# A nanobody against an S1 RNA-binding domain-containing protein

The target, from Streptomyces qinzhouensis: MPPPLTPRVMAVTTEPQSSEALKHFLNTLRAGEVRTGCVIRVEDREALVELDGFPGPGKALGRIPRGDLTRKAIGHPSEAVSVGQQLTFEVIAVD

The starting nanobody (VHH): QVQLQESGGGLVQPGGSLRLSCIASGRTFSIRSMGWFRQVPGKERTFVSGINWSGGSTYYVNSVKGRFTISRDRAKNTVYLQMNSLKPEDTAVYYCAASLKLSEDTYWGQGTQVTVSS

Computed backbone of the complex, before any changes:
Amino acid sequence: MPPPLTPRVMAVTTEPQSSEALKHFLNTLRAGEVRTGCVIRVEDREALVELDGFPGPGKALGRIPRGDLTRKAIGHPSEAVSVGQQLTFEVIAVD
Amino acid sequence: QVQLQESGGGLVQPGGSLRLSCIASGRTFSIRSMGWFRQVPGKERTFVSGINWSGGSTYYVNSVKGRFTISRDRAKNTVYLQMNSLKPEDTAVYYCAASLKLSEDTYWGQGTQVTVSS
């Protein structure tokens, strides 16, 4: 049985008021790196996760599209993940 | 809550080394990330290095990459910053910081002065 597809995340800055420190942290990320984080919100077509590793103010957020959460066909991301759930994922892009 | 205590700062010549430590106490099982920031007078604190508490993945700003190494010892609730090849531009107050799972609060230590001067 093949292993599950690793979820893929595009990391984005938090809100327009993102601190310089948070921007510097996000610039440390590279596409293809495997990172961890916690689901903080489940939206209609994607899950929003907070990446681990930044201990400062603000949140390092990433988005996982519904199609990248699981190998199974699903209608809503809540069928695959829940708020508070710890995930391991691959970073695919950094805004 | 979590309390943080830094140590290891001091005066060192360019090219020298220092090792900073930060011990966490309180609700330490909830720690998600720890790391180091630094601040020069008149500027806001800037990110230096971070570590994922459970998985151990590390992050460095470009200006310290290859010279600084962050590590942690979860049994001792301690994060370290090994600073090698120090330069005058590394002079700052270094702050330990922590974030907890499912919390928006940032916890800070008192700061420890690092001075790199001939």
């Amino acid at each position: 049985m093949p292993p599950p597809l690793t979820p893929r995340v595009m990391a984005v800055t938090t809100e327009p008021q993102s601190s310089e420190a948070l921007k510097h942290f996000l610039n440390t990320l590279r596409a293809g790196e495997v990172r961890t984080g916690c689901v903080i919100r489940v939206e209609d077509r994607e899950a929003l996760v907070e990446l681990d590793g930044f201990p400062g103010p603000g949140k390092a957020l990433g988005r996982i599209p519904r199609g990248d959460l699981t190998r199974k066909a699903i209608g809503h991301p809540s069928e695959a993940v829940s708020v508070g759930q710890q995930l391991t994922f691959e970073v695919i892009a950094v805004d | 809550q979590v309390q943080l205590q830094e140590s290891g700062g001091g005066l060192v010549q360019p090219g020298g080394s220092l090792r900073l430590s930060c011990i966490a106490s309180g609700r330490t099982f909830s720690i998600r990330s720890m790391g180091w920031f630094r601040q020069v007078p008149g500027k806001e604190r800037t990110f230096v290095s971070g570590i994922n508490w459970s998985g151990g993945s590390t992050y460095y700003v470009n200006s310290v990459k290859g010279r600084f190494t962050i590590s942690r010892d979860r049994a001792k609730n301690t994060v370290y910053l090994q600073m090698n090849s120090l330069k005058p531009e590394d002079t700052a107050v270094y702050y330990c910081a922590a974030s907890l799972k499912l919390s928006e609060d940032t916890y800070w230590g008192q700061g420890t002065q690092v001075t790199v001067s001939s």

Numbering runs sequentially along each chain, with no antibody scheme. The site centres on the target's D52–K59 loop, flanked by a helix bearing A21, F25 and T28 and by strands bearing R35, T36 and E50. At the start, the binder's framework aromatics F37, F47 and W108 lie against the helix and loop, while its R32 pairs with target E50 and D52, and its E104 with target K59. All structures and binding outcomes here are computed predictions, not measurements.

## The central loop and its flanks

If N52T and A98M are introduced into the binder, binding is predicted to improve greatly. In CDR2, threonine keeps the asparagine's packing against target D52 but gives up its hydrogen bond to target T36. In CDR3, methionine only grazes target P55, as alanine does. These contacts don't explain the gain, and neither substitution can take sole credit. This candidate becomes the baseline, the design on which further changes are made.

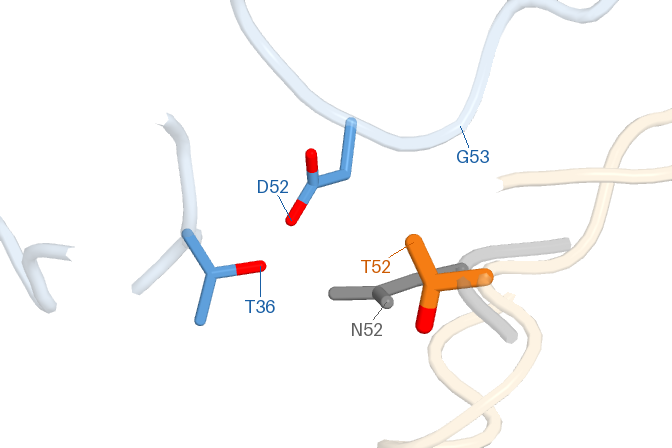
Binder N52T beside target T36, D52 and G53, with the old side chain gray, the new one orange and target residues blue. In every panel, a dashed line is a polar contact in that particular model; some don't hold up in repeat predictions, and the text doesn't count them.

Given R32H, G35N and G50W, the model expects sharply diminished binding. In the baseline, CDR1's R32 forms salt bridges with target E50 and D52 and a hydrogen bond to the L51 backbone, while the two glycines lightly touch target P55 and G53. The candidate cannot be placed reliably. A shorter, mostly neutral histidine probably serves the acidic pair poorly, though crowding at either glycine could also be responsible. The baseline stands.

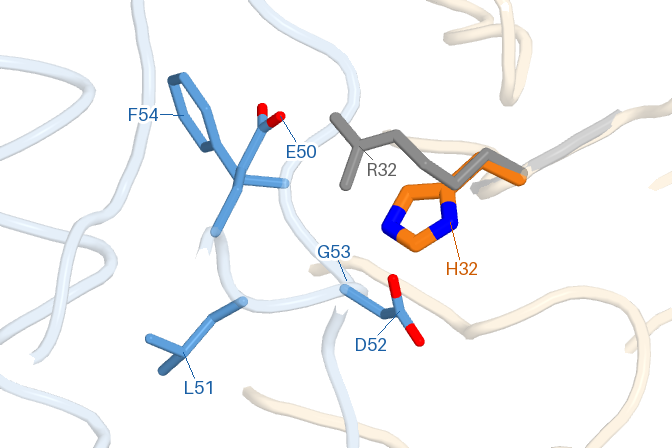
Binder R32H, laid onto the baseline pose, near target E50, L51 and D52.

In the G35D, Y59F and T106I variant, predicted recognition of the target is far poorer than in the baseline, and no convincing pose emerges. Binder Y59 normally rests against target F25, L29, R35 and G53, and binder T106 hydrogen-bonds to the target's G56 backbone. Both lose their hydroxyls, while aspartate would bring a charge near the nonpolar target P55. Any of these might hurt, and none is kept.

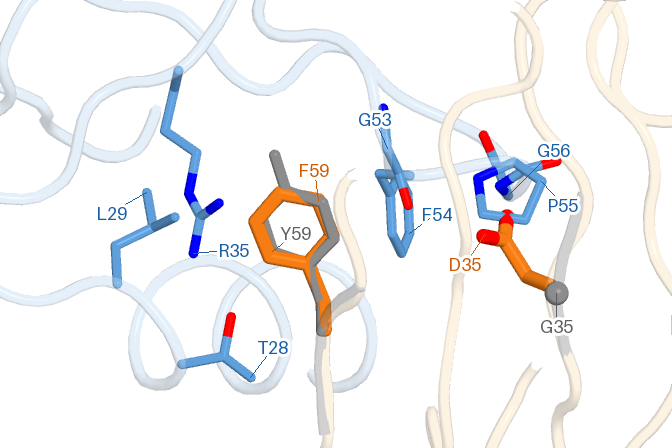
Binder Y59F and G35D, laid onto the baseline pose, with target L29, R35, G53 and P55.

If S57A, T58P and Y59R go into CDR2, binding is expected to weaken greatly. Binder positions 57 and 58 lose their faint contact with target R35. The new arginine reaches target F25, hydrogen-bonds to T28 and forms a salt bridge with E33, but also sits near the positive R35. Repulsion may outweigh those gains, or proline may distort the binder's backbone. The candidate is dropped.

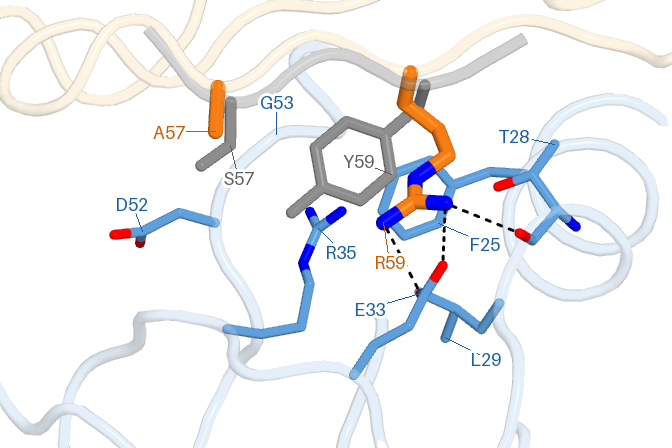
Binder Y59R and S57A with target F25, T28, E33 and R35.

Given G35F and S99M, the model expects much weaker binding, so the baseline is unchanged. Both original residues face target P55, the serine packing against it and the glycine just brushing it. There is no trustworthy new pose, but two larger side chains could plausibly take up the room that the proline needs.

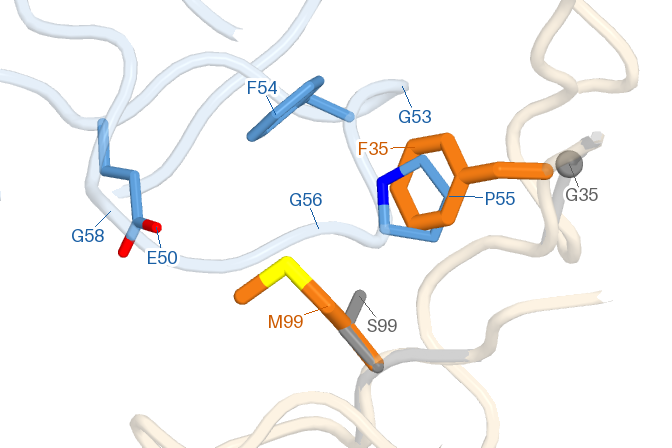
Binder S99M and G35F, laid onto the baseline pose, around target F54, P55 and G56.

In the S33G, M98A and S103P variant, modelled recognition is poorer than in the baseline. CDR1's S33 hydrogen-bonds to the target's G53 backbone and packs against G53 and P55, whereas glycine retains only a slight touch on P55. Contacts at binder positions 98 and 103 hardly change, but binder R32 loses its bond to target L51, and binder E104 stops packing against target K59 and nears the like-charged E50. The missing hydroxyl or a reshaped CDR3 could be the cause, and all three substitutions are discarded.

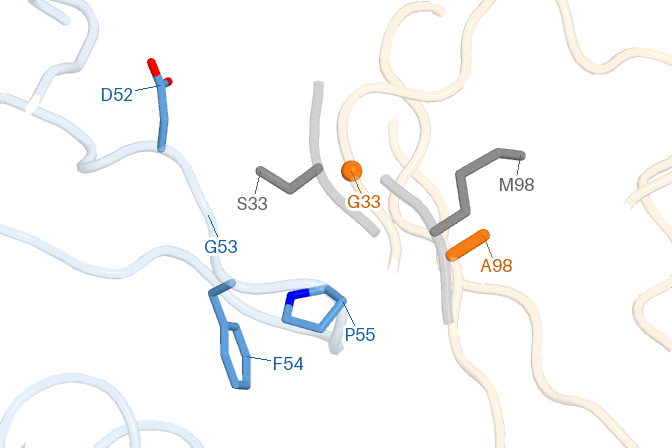
Binder S33G and M98A beside target D52, G53, F54 and P55.

If S33N, Y59N and S99R are introduced, binding is predicted to improve. Binder N33 hydrogen-bonds to the backbone of target F54 as well as G53. Binder R99 keeps the contact with target P55, adding a salt bridge to E50 and hydrogen bonds to the G56 and G58 backbone. Binder N59 trades some of the tyrosine's packing for hydrogen bonds to target T28 and R35, and the binder's T58 backbone also bonds to that arginine.

Binder R32 loses its bond to target L51, but the exchange looks favorable, perhaps because a glycine-rich loop leaves its backbone accessible to polar side chains. All three substitutions enter the baseline.

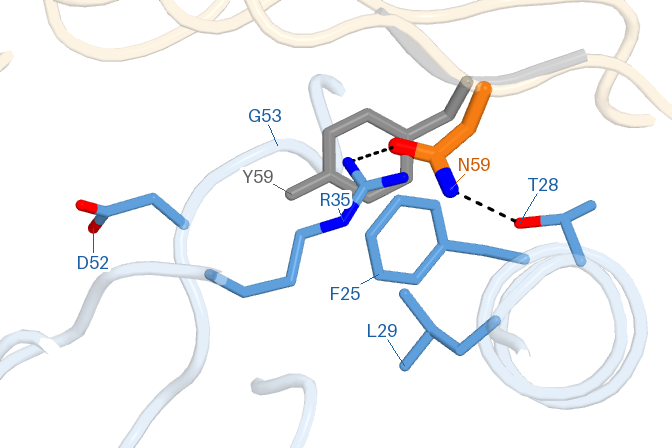
Binder Y59N among target F25, T28, L29 and R35.

## The rim and the surface beneath the loop

Given G50L, T58V and E104F, the model expects greatly diminished binding and settles on no reliable pose. Phenylalanine cannot replace the salt bridge from binder E104 to target K59, and leucine adds bulk where binder G50 skims target G53 and P55. Binder T58 bonds to target R35 through its backbone, which valine could in principle still do, so the other two substitutions seem likelier causes. None is carried forward.

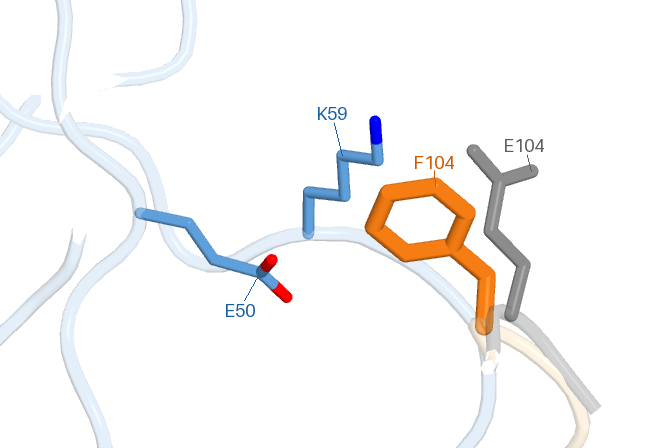
Binder E104F, laid onto the baseline pose, near target E50 and K59.

In the N33R, G35R and T106G variant, predicted recognition falls far below the baseline, and the nanobody sits differently. Binder R33 forms a salt bridge with target E50 in place of the asparagine's backbone bonds, while the arginine at binder position 35 only brushes target P55. Glycine at 106 loses the threonine's hold on target G56 and P57. The new charge pair apparently cannot make up for a looser grip on the loop, and the baseline stays.

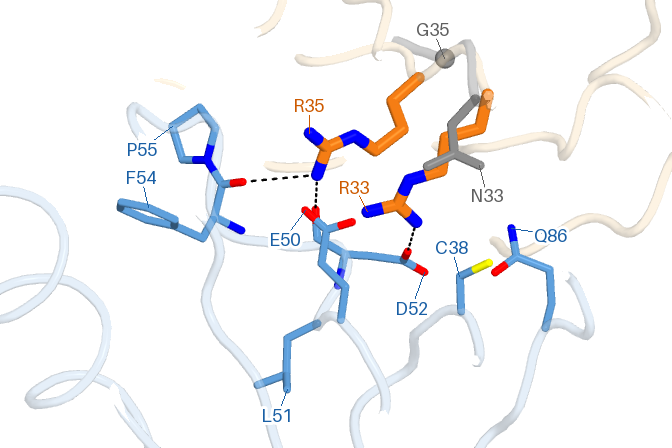
Binder N33R and G35R near target E50, D52, F54 and P55, with the old binder laid onto the new pose.

If G55D alone is introduced into CDR2, computed binding improves. The glycine has no persistent target contact, and the aspartate only just reaches target T36. Elsewhere, binder T52 gains a hydrogen bond to the target's G53 backbone, while binder T106 loses its bond to target G56. The direct contact explains little, so the benefit may come from a small adjustment of CDR2. D55 joins the baseline.

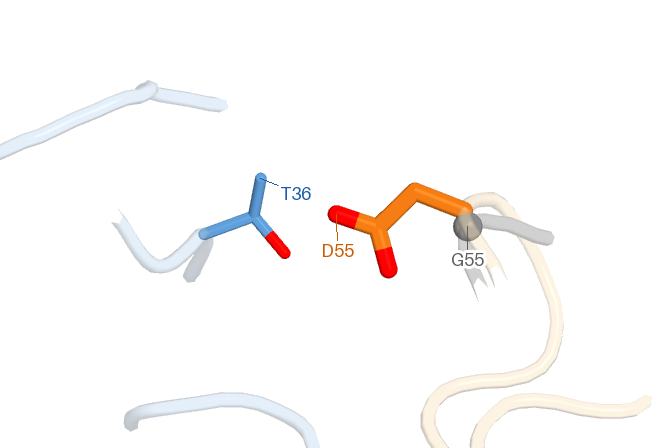
Binder G55D beside target T36.

## The helix flank and the loop backbone

Given N59Y, which restores the starting residue, the model expects diminished binding. Tyrosine packs more broadly, against target L29, R35 and G53 as well as F25, and still hydrogen-bonds to R35. However, the asparagine's bond to target T28 disappears, as does the one from the binder's T58 backbone to target R35. In this setting the polar network seems worth more than the extra aromatic surface, and N59 is retained.

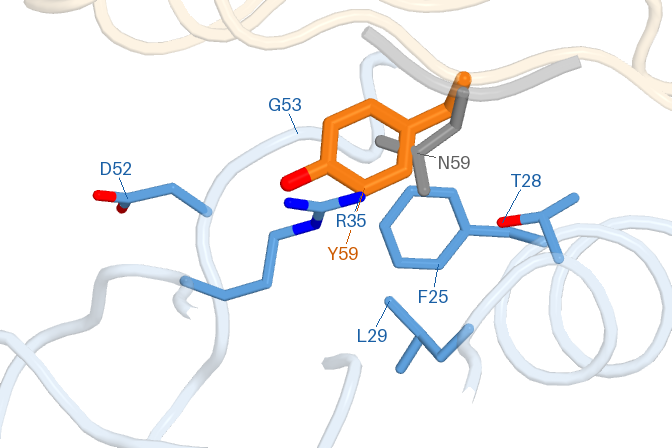
Binder N59Y among target F25, T28, L29, R35 and G53.

In the N33S, T52K and R99E variant, predicted recognition is much poorer than in the baseline, with no dependable pose. Glutamate would face target E50 with a like charge where arginine makes a salt bridge. Serine would probably lose the asparagine's bond to target F54, and lysine may be too long for the threonine's place against target D52 and G53. The charge reversal is an obvious suspect, though it is not isolated. The candidate is set aside.

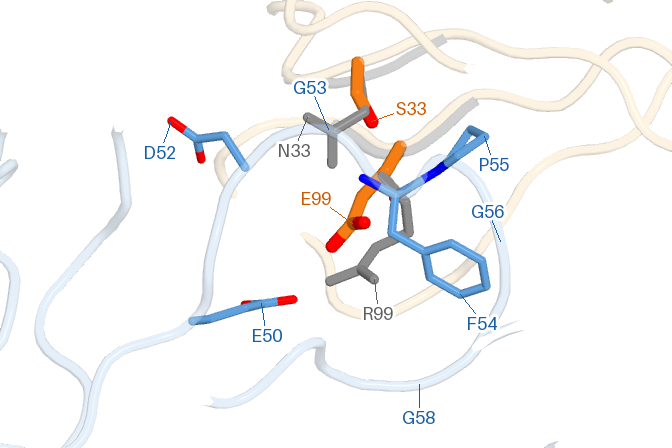
Binder R99E and N33S, laid onto the baseline pose, with target E50, G53, F54, G56 and G58.

If G50R, S57M and E104D are introduced, binding is predicted to weaken severely, and the model cannot place the binder with confidence. Arginine adds bulk beside target G53 and P55, methionine replaces a serine that scarcely meets target R35, and aspartate keeps its charge but has less reach toward target K59. This candidate cannot separate those effects, and the baseline holds.

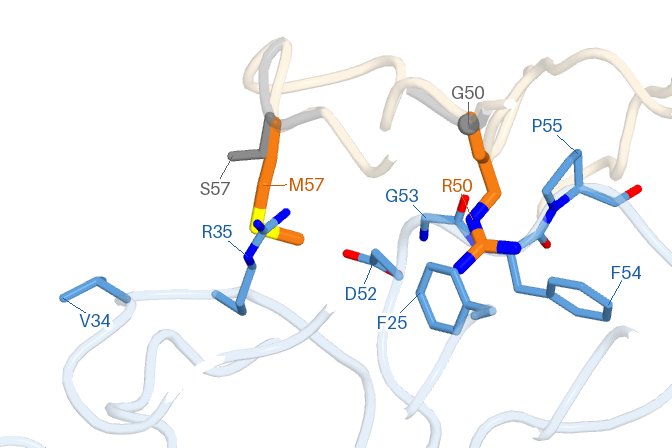
Binder G50R and S57M, laid onto the baseline pose, with target F25, R35, G53 and P55.

Given N33F alone, the model expects far weaker binding and offers no firm pose. The binder's asparagine fits against target G53, F54 and P55 and hydrogen-bonds to the backbone there. A phenyl ring cannot make those bonds and needs more room, either of which could account for the loss. N33 stays.

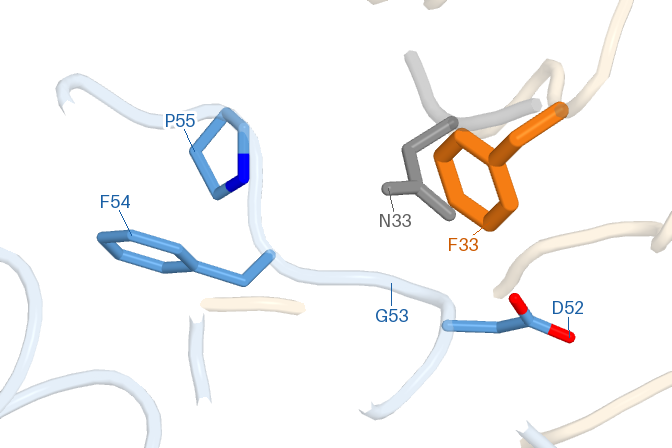
Binder N33F with target D52, G53, F54 and P55.

In the G50R variant, modelled recognition is far poorer than in the baseline, again without a reliable pose. This substitution is therefore damaging even without S57M and E104D. The glycine's light contact with target G53 and P55 probably reflects a tight space, which would also fit the candidates carrying tryptophan or leucine here. Glycine is kept.

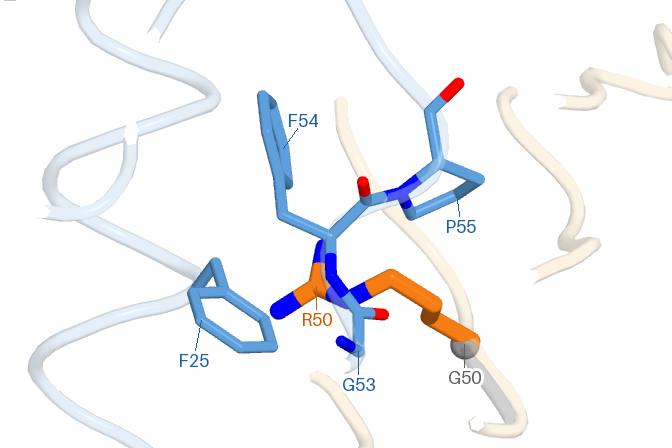
Binder G50R, laid onto the baseline pose, near target F25, G53, F54 and P55.

If N33Y is introduced, binding is expected to weaken greatly. Tyrosine lies along target D52 through P55 and hydrogen-bonds to D52, but the asparagine's bonds to the G53 and F54 backbone are gone. Binder R32 also loses its packing and backbone hydrogen bond with target E50. A new contact from binder T46 to target H24 and a restored bond from binder T106 to target G56 do not compensate. As with phenylalanine, a ring seems a poor substitute for the compact amide, and it is not adopted.

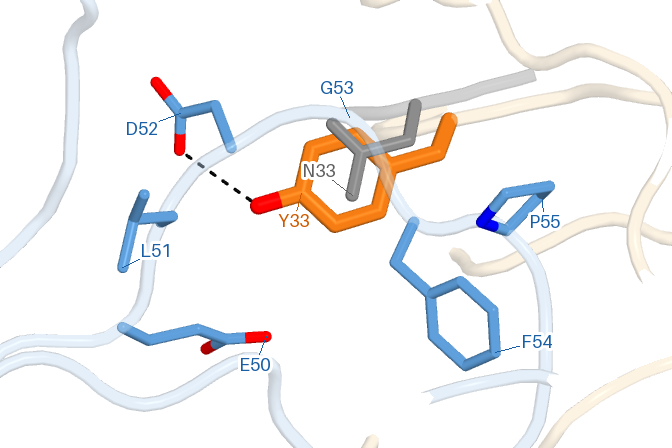
Binder N33Y with target E50, D52, G53, F54 and P55.

## The interface as a whole

The best design carries S33N, N52T, G55D, Y59N, A98M and S99R. It has a confidently modelled interface and is predicted to bind far better than the starting nanobody.

Its sequence: QVQLQESGGGLVQPGGSLRLSCIASGRTFSIRNMGWFRQVPGKERTFVSGITWSDGSTNYVNSVKGRFTISRDRAKNTVYLQMNSLKPEDTAVYYCAMRLKLSEDTYWGQGTQVTVSS

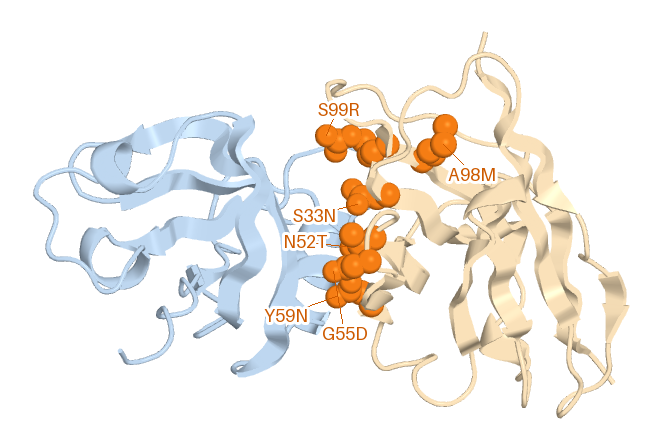
The final complex, with the target pale blue, the binder pale orange and the side chains that differ from the start as orange spheres.

The predictions favor a binder that hydrogen-bonds to the backbone of the target's central loop and complements the charges around it. That means a compact amide at binder position 33, arginines at 32 and 99 facing the target's acidic E50 and D52 patch, and glutamate at 104 opposite target K59. At binder position 59, asparagine linking target T28 and R35 is preferred to tyrosine. Binder D55 helps, as does the T52 and M98 pair, for reasons the contacts leave unclear. Binder F37, F47, A97 and W108 supply nonpolar packing, though no alternatives are tested, and binder T106 rests against target G56 and P57.

The predictions argue against aromatic rings at binder position 33 and, less directly, against removing the charge pairs. They also favor leaving binder G35 and G50 as glycines. Every candidate that replaces either fares far worse, although only G50R is tested alone. The likeliest reading is that the target's loop needs that space, with polar side chains around it to hold its backbone.